Client: The target is a DUF3224 domain-containing protein from Alteromonadales: MEHQGSFSIQKWDEDVLTERGEGVKTTQAIIKQAYEGAMAGGSEVAFLMSYQSSAQAVFTGFESFVGAINGLRGSVTFQHSGRFDNGIASSEFVSIPASTTGELSGKHITGRFTSGEAGIARYEISVSS

The starting binder is a nanobody, numbered sequentially: QVKLEESGGGSVQAGGSLRLSCAASGHTDSYHQFGWFRQVPGKEREGVARIKRFFNYTWYADSVRDRFTISQDNAKNTVYLQMNSLKLEDTAIYYCTLSTSPDVFDENGFDVWGQGTQVTVSS

In silico complex, binder last:
Amino acid sequence: MEHQGSFSIQKWDEDVLTERGEGVKTTQAIIKQAYEGAMAGGSEVAFLMSYQSSAQAVFTGFESFVGAINGLRGSVTFQHSGRFDNGIASSEFVSIPASTTGELSGKHITGRFTSGEAGIARYEISVSS
Amino acid sequence: QVKLEESGGGSVQAGGSLRLSCAASGHTDSYHQFGWFRQVPGKEREGVARIKRFFNYTWYADSVRDRFTISQDNAKNTVYLQMNSLKLEDTAIYYCTLSTSPDVFDENGFDVWGQGTQVTVSS
Repeated sequence: MEHQGSFSIQKWDEDVLTERGEGVKTTQAIIKQAYEGAMAGGSEVAFLMSYQSSAQAVFTGFESFVGAINGLRGSVTFQHSGRFDNGIASSEFVSIPASTTGELSGKHITGRFTSGEAGIARYEISVSS
Repeated sequence: QVKLEESGGGSVQAGGSLRLSCAASGHTDSYHQFGWFRQVPGKEREGVARIKRFFNYTWYADSVRDRFTISQDNAKNTVYLQMNSLKLEDTAIYYCTLSTSPDVFDENGFDVWGQGTQVTVSS
């Protein structure tokens, strides 16, 4: 079974919530993503970002995915814990129990991504029951 | 307090390539995006490309999509514009810019501007 793929950023809206100067700020980002590979479909992400500078941040939030995972159609919400450091964003994510629907019902999904160029990231997942 | 200096401009025949560079000096820690704008004398400035530090998320004007590539080197605080398949209409002064906004689109949202570098495309 496929366990990896890529996603691309389709839209990025981000609002500053607090600002302390010198690049220190918190923001809320609403991001739309398109998935290929082991996951095929789309998602909408809501992240809270804590920037220590424009080049360093930690972020957390939820991703609402709709599509197919290894051919199983449904939806799922992922919880993310991530960081941005000098041009590279990465996150570990896990499916929220009871958020799966359709053929994904009862599945547990964990994964991680690392960003690359041009708003594209590569991800890896593990699916269990 | 932040300065931008463009380089790499010049003359090239249509179909050729140029690579622009823009080095930022000073305190860049509050700037989320680099951008490139261009202006033909007597016309309005137009956005060409921008790159967000987060995710290296890029945007391109329709007129340059698939021909131009913006990239950045965070260690050098430098942004690049690779311009391929150049056309006569790409002749302009190209300006490098920075923005403190994580989400900005028009020229009014860019806080720091370089002095510009001339690109001339001839047949």

Consultant: Every structure and outcome here comes from prediction, and no binding has been measured.

Client: The first trial changes the binder's aspartate 29 to serine, phenylalanine 55 to leucine and proline 102 to serine. How would binding shift?

Consultant: On the target, aspartate 29 touches Ser53 and hydrogen-bonds to Ser54, proline 102 rests on Glu14 and Val16, and phenylalanine 55 fills a pocket including Phe7, Ile9, Trp12 and Phe113. Binding would probably weaken greatly. No reliable pose emerges; leucine may underfill the pocket, but any replacement could be responsible.

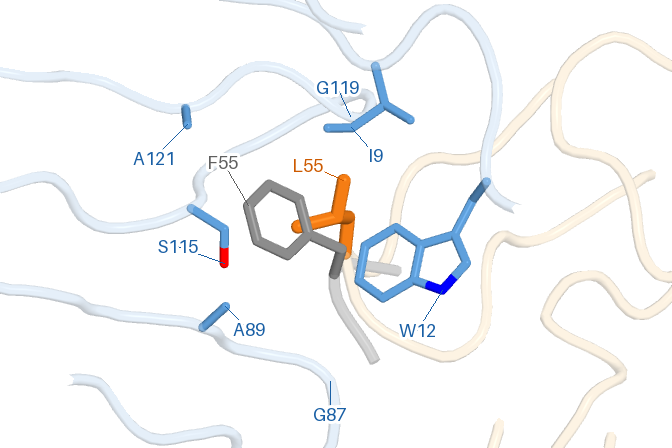
Phenylalanine 55 to leucine near target Ile9 and Trp12, with the old side chain gray, the new orange and target residues blue. Dashes in these pictures mark polar contacts in a single prediction; the description keeps to bonds found in a majority of the models.

Client: With aspartate 29 to asparagine, serine 30 to histidine and histidine 32 to phenylalanine, how does the binder compare?

Consultant: Besides aspartate's Ser54 bonds, serine 30 grazes the target's Glu22 loop, while histidine 32 hydrogen-bonds to its Lys25 and touches Tyr51. Predicted binding is far worse, with no settled placement. Phenylalanine cannot make histidine's hydrogen bond, which may contribute.

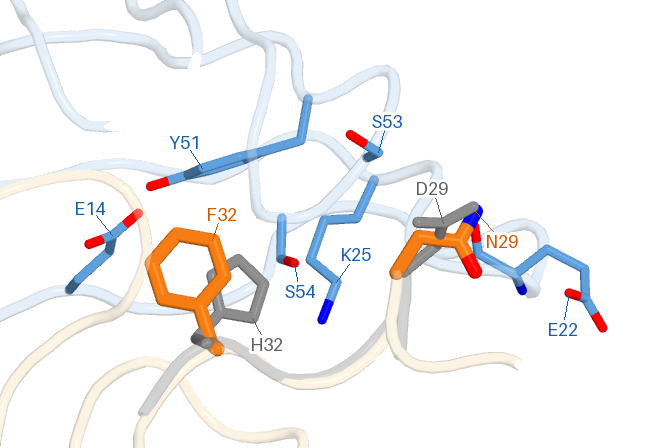
Histidine 32 to phenylalanine and aspartate 29 to asparagine, overlaid on the earlier pose near target Lys25 and Ser54.

Client: What do aspartate 29 to glutamate, serine 30 to aspartate and proline 102 to glycine do to the interaction?

Consultant: The originals lie by target Ser54, Glu22 and Val16, respectively. The modelled interaction loosens sharply, leaving the pose uncertain. Extra negative charge near Glu22 and a floppier CDR3 loop are both plausible causes.

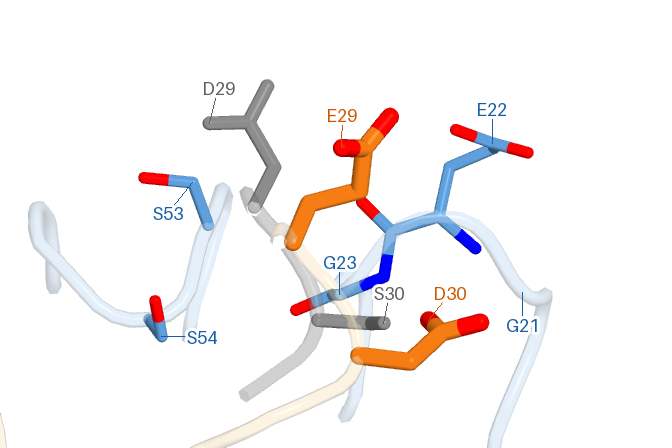
Aspartate 29 to glutamate and serine 30 to aspartate, overlaid on the earlier pose near target Glu22 and Ser54.

Client: Do tyrosine 31 to leucine and proline 102 to arginine improve recognition?

Consultant: Tyrosine's backbone bonds to target Ser54, and proline covers Glu14 and Val16. No, predicted recognition worsens greatly. Without a trustworthy pose, I can only suggest that arginine is too long for proline's place.

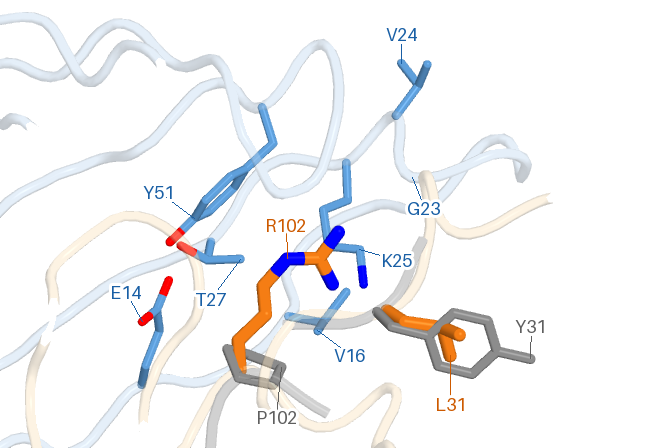
Proline 102 to arginine and tyrosine 31 to leucine, overlaid on the earlier pose near target Glu14, Val16 and Lys25.

Client: How would binding shift with serine 30 to aspartate and phenylalanine 54 to proline?

Consultant: Serine contributes little contact, while phenylalanine sits among the target's Trp12, Met49, Phe59, Phe84 and Ala89. Binding would likely fall steeply. No clear pose forms; proline probably leaves that hydrophobic patch unfilled and may distort CDR2.

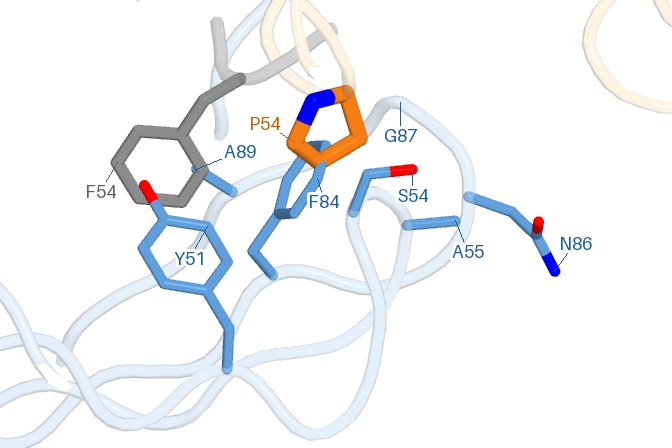
Phenylalanine 54 to proline, overlaid on the earlier pose near target Phe84 and Ala89.

Client: How does the binder compare after asparagine 56 to serine and valine 104 to isoleucine?

Consultant: Asparagine hydrogen-bonds to the target backbone at Gly87, Gly116, Ala118 and Gly119; valine has no lasting contact. The variant is predicted to bind better and becomes the running best. Both new residues only brush the target, and binder Arg53 loses its contacts. However, binder Thr28 and Ser30 gain hydrogen bonds to target Ser54 and Gly23, and binder Tyr57 reaches Lys11. The binder may be settling into a better fit.

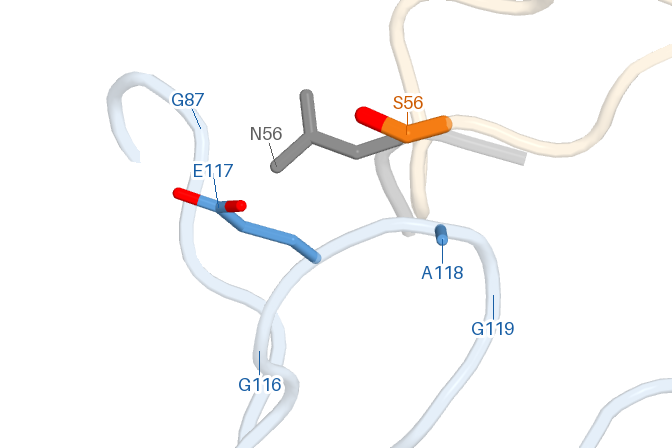
Asparagine 56 to serine near target Gly87 and Gly116 through Gly119.

Client: What do histidine 32 to tyrosine and phenylalanine 54 to methionine do?

Consultant: Histidine bonds to target Lys25 and touches Tyr51 and Ser54; phenylalanine occupies the hydrophobic patch. The predicted interaction tightens greatly, and both replacements join the running best. Tyrosine packs against target Gly23, Lys25, Tyr51 and Ser54 and hydrogen-bonds to Gly23's backbone. Methionine keeps the patch contacts except Ala89. Tyrosine's reach and methionine's flexibility could each help.

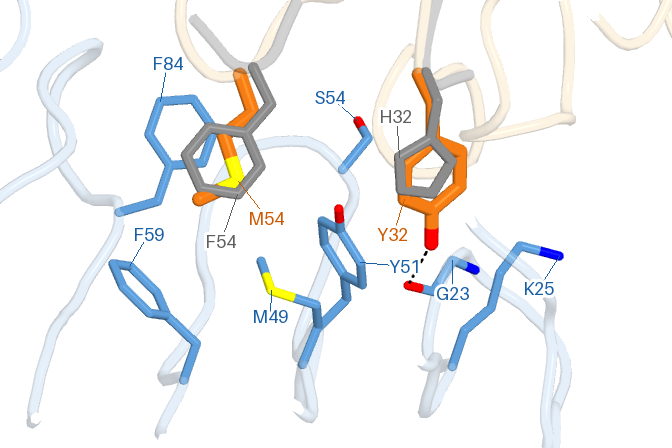
Phenylalanine 54 to methionine and histidine 32 to tyrosine near target Gly23, Lys25, Met49 and Phe59.

Client: Does recognition improve with aspartate 29 to glutamate, tyrosine 57 to tryptophan and proline 102 to serine?

Consultant: Aspartate holds target Ser54, tyrosine lies on Ile9, Lys11 and Trp12, and proline on Glu14, Val16 and Lys25. No, it is expected to worsen greatly. Glutamate preserves aspartate's contacts, tryptophan trades Lys11 for Gln10, and serine swaps packing for hydrogen bonds to Glu14 and Lys25. Binder Phe105 also leaves Lys11. Exposed hydrogen bonds may compensate poorly for lost packing.

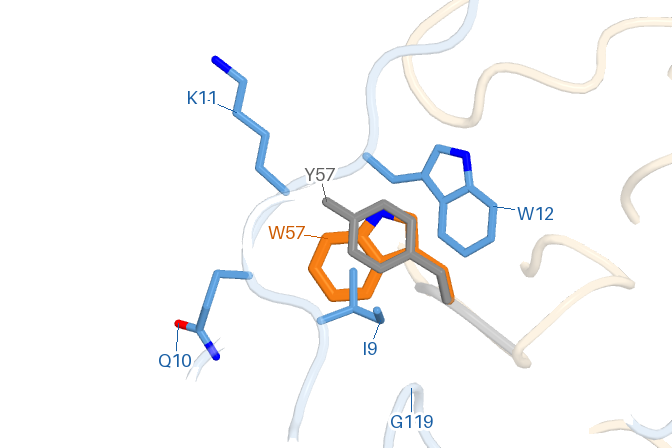
Tyrosine 57 to tryptophan near target Ile9 through Trp12.

Client: How would binding shift with phenylalanine 34 to methionine, aspartate 103 to asparagine and glycine 109 to alanine?

Consultant: Only aspartate steadily touches the target, at Glu14 and close to Asp13. Binding would probably strengthen, so all three enter the running best. Asparagine hydrogen-bonds to Glu14's backbone, while binder Arg53 and Met54 pick up target Ser54 and Ala89. Relieving charge repulsion is a likely reason, though the other replacements could act indirectly.

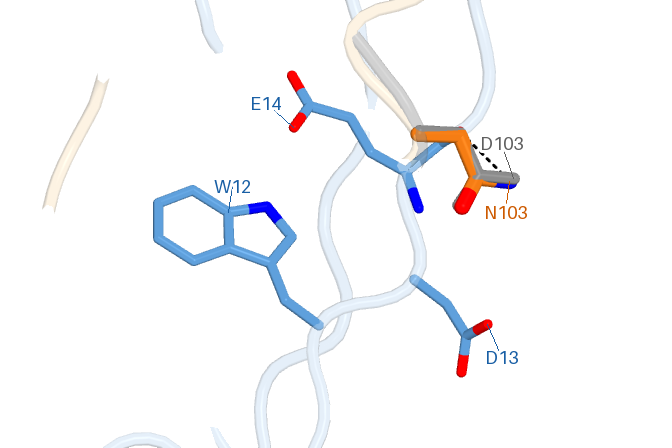
Aspartate 103 to asparagine near target Asp13 and Glu14.

Client: How does the binder compare following serine 30 to glycine and methionine 54 to alanine?

Consultant: Serine bonds to the target's Gly23 backbone, and methionine spans the hydrophobic patch. Predicted binding is much worse. Glycine loses the bond, and alanine reaches only Trp12 and Phe84, probably leaving a cavity.

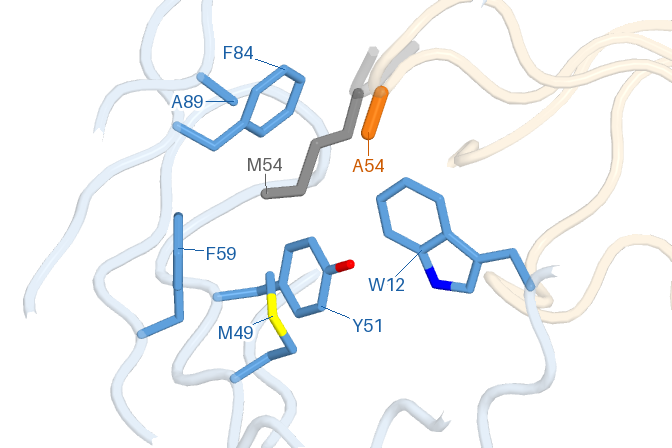
Methionine 54 to alanine near target Trp12, Met49, Phe59 and Phe84.

Client: What do tyrosine 31 to phenylalanine, tyrosine 32 to threonine and serine 56 to arginine do?

Consultant: Tyrosine 31's backbone bonds to target Ser54, tyrosine 32 spans Gly23 to Tyr51, and serine meets Glu117 and Gly119. The computed interaction loosens considerably. Phenylalanine keeps its bond and arginine forms a salt bridge with Glu117, but loses the Gly119 bond. Threonine touches only Ser54, and binder Thr28 and Ser30 lose hydrogen bonds, suggesting that the ring at 32 braces CDR1.

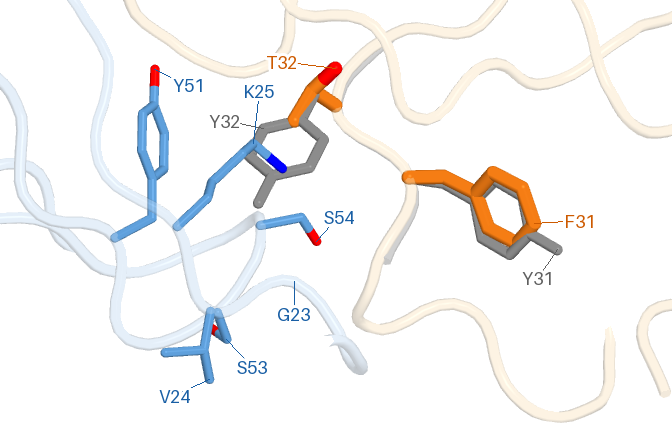
Tyrosine 32 to threonine and tyrosine 31 to phenylalanine near target Gly23, Lys25 and Ser54.

Client: Do tyrosine 57 to serine and proline 102 to leucine improve recognition?

Consultant: Tyrosine covers target Ile9, Lys11 and Trp12, bonding to Trp12's backbone; proline meets Glu14, Val16 and Lys25. No, modelled recognition drops sharply, without a dependable pose. Serine probably cannot cover that strand, and leucine lacks proline's rigidity.

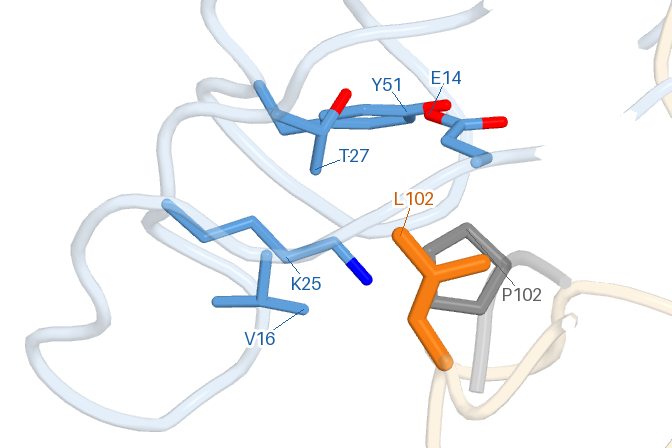
Proline 102 to leucine near target Glu14, Val16 and Lys25.

Client: How would binding shift with threonine 28 to serine, serine 30 to histidine and phenylalanine 55 to tryptophan?

Consultant: The first two bond to target Ser54 and Gly23, and phenylalanine fills its pocket. Binding would likely weaken greatly. Serine 28 keeps its bond, but histidine gives up Gly23 for Glu22. Tryptophan retains the pocket contacts and adds a Gly119 bond, yet binder Met54 loses Ala89 and binder Ser56 loses its Gly119 bond. The larger ring may displace its neighbours.

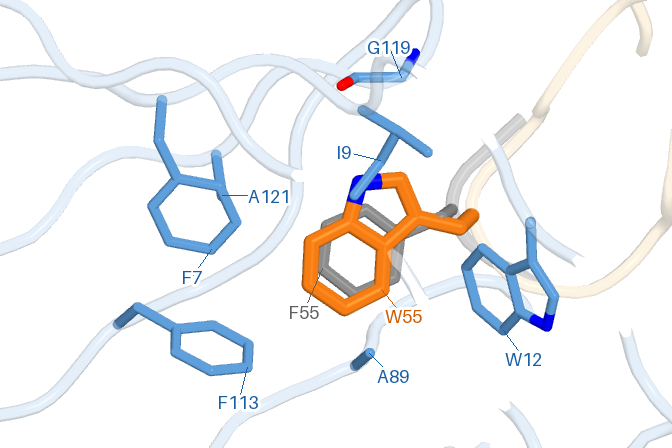
Phenylalanine 55 to tryptophan near target Phe7, Trp12 and Phe113.

Client: How does the binder compare with serine 30 to threonine and phenylalanine 55 to tryptophan?

Consultant: The originals hold target Gly23 and the pocket. It is predicted to bind far worse. Threonine's backbone bonds to target Ser54 instead, binder Thr28 and Asp29 lose contacts, and binder Met54 again leaves Ala89. Crowding is plausible, but both tryptophan trials also alter position 30, so the blame cannot be separated.

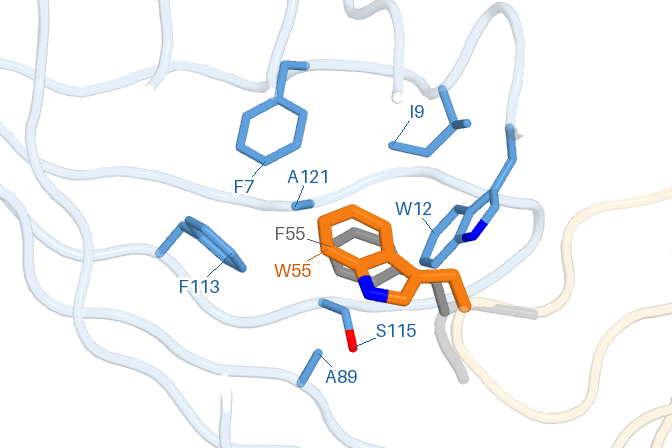
Phenylalanine 55 to tryptophan near target Ile9, Ala89 and Ala121.

Client: What do tyrosine 31 to arginine and phenylalanine 55 to tyrosine do?

Consultant: Tyrosine 31 contributes a backbone bond to target Ser54, and phenylalanine occupies the pocket. The predicted interaction loosens severely, with no convincing pose. A hydroxyl may be costly to bury there, or CDR1 may need its ring at 31.

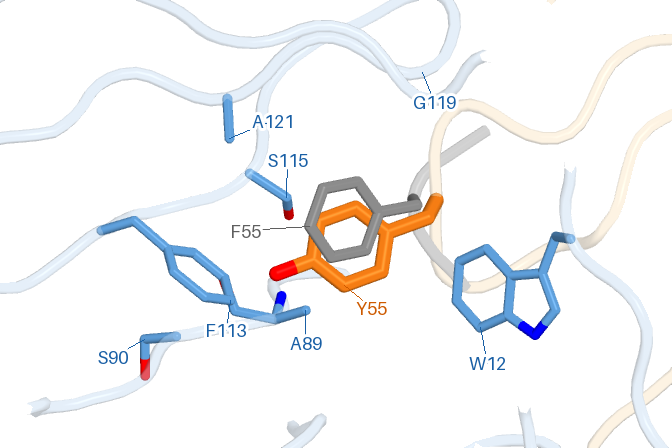
Phenylalanine 55 to tyrosine, overlaid on the earlier pose near target Ala89, Phe113 and Ser115.

Client: Does recognition improve with aspartate 29 to leucine, serine 30 to tyrosine and methionine 54 to tyrosine?

Consultant: These positions engage target Ser54, Gly23 and the hydrophobic patch. No, it is expected to decline greatly, and the placement is uncertain. Bulk in CDR1 or a hydroxyl in the patch might be responsible.

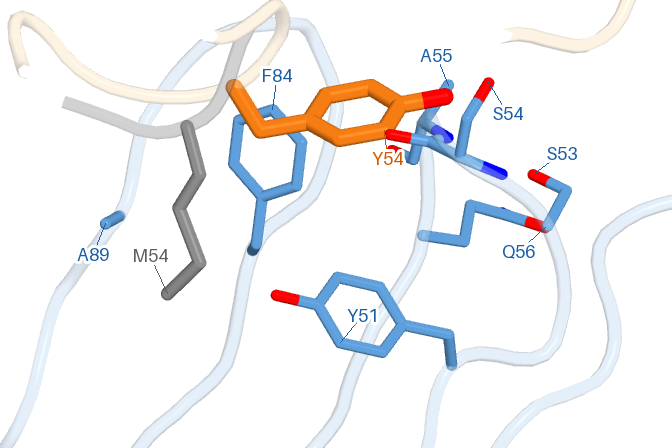
Methionine 54 to tyrosine, overlaid on the earlier pose near target Tyr51 and Phe84.

Client: How would binding shift with serine 30 to glutamate and proline 102 to tyrosine?

Consultant: Serine bonds to target Gly23, and proline sits against Glu14, Val16 and Lys25. Binding would probably weaken greatly. No firm pose emerges; glutamate could repel target Glu22, and tyrosine could crowd proline's site.

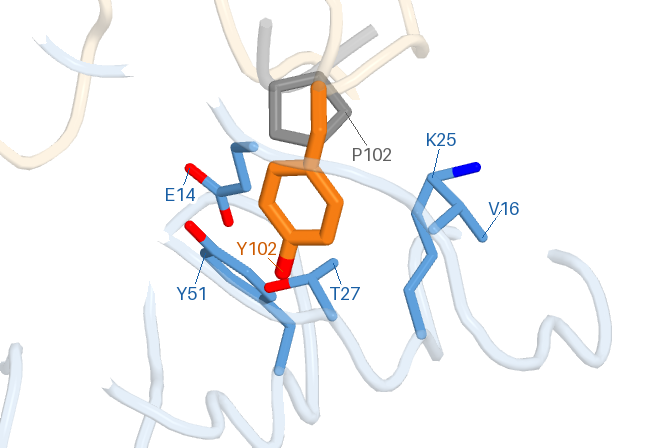
Proline 102 to tyrosine, overlaid on the earlier pose near target Glu14, Val16 and Lys25.

Client: Which design is best overall?

Consultant: The one carrying Tyr32, Met34, Met54, Ser56, Asn103, Ile104 and Ala109, predicted to bind far better than the start: QVKLEESGGGSVQAGGSLRLSCAASGHTDSYYQMGWFRQVPGKEREGVARIKRMFSYTWYADSVRDRFTISQDNAKNTVYLQMNSLKLEDTAIYYCTLSTSPNIFDENAFDVWGQGTQVTVSS

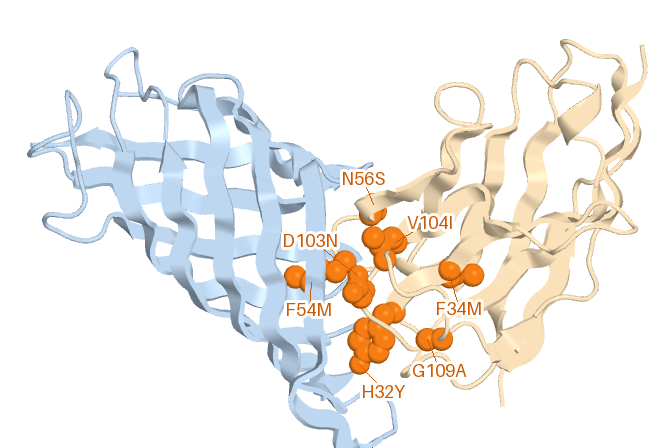
The final complex, with the target pale blue, the binder pale orange and changed side chains as orange spheres.

Client: What does this target want from a binder?

Consultant: The predictions favor a hydrophobic CDR2 core: binder Phe55 in the pocket around target Phe7, Ile9 and Phe113, Met54 against target Met49, Phe59 and Phe84, and Tyr57 along the Trp12 strand, with a small serine at 56. In CDR1, they favor Asp29 and Ser30 bonding to target Ser54 and Gly23, with Tyr32 against Lys25. In CDR3, they favor compact Pro102 and neutral Asn103 beside the target's acidic Asp13 and Glu14.

They argue against shrinking positions 32, 54 or 57, resizing the ring at 55, or replacing residues 29, 30 and 102. Because replacements always come in groups, each single-position preference remains an inference.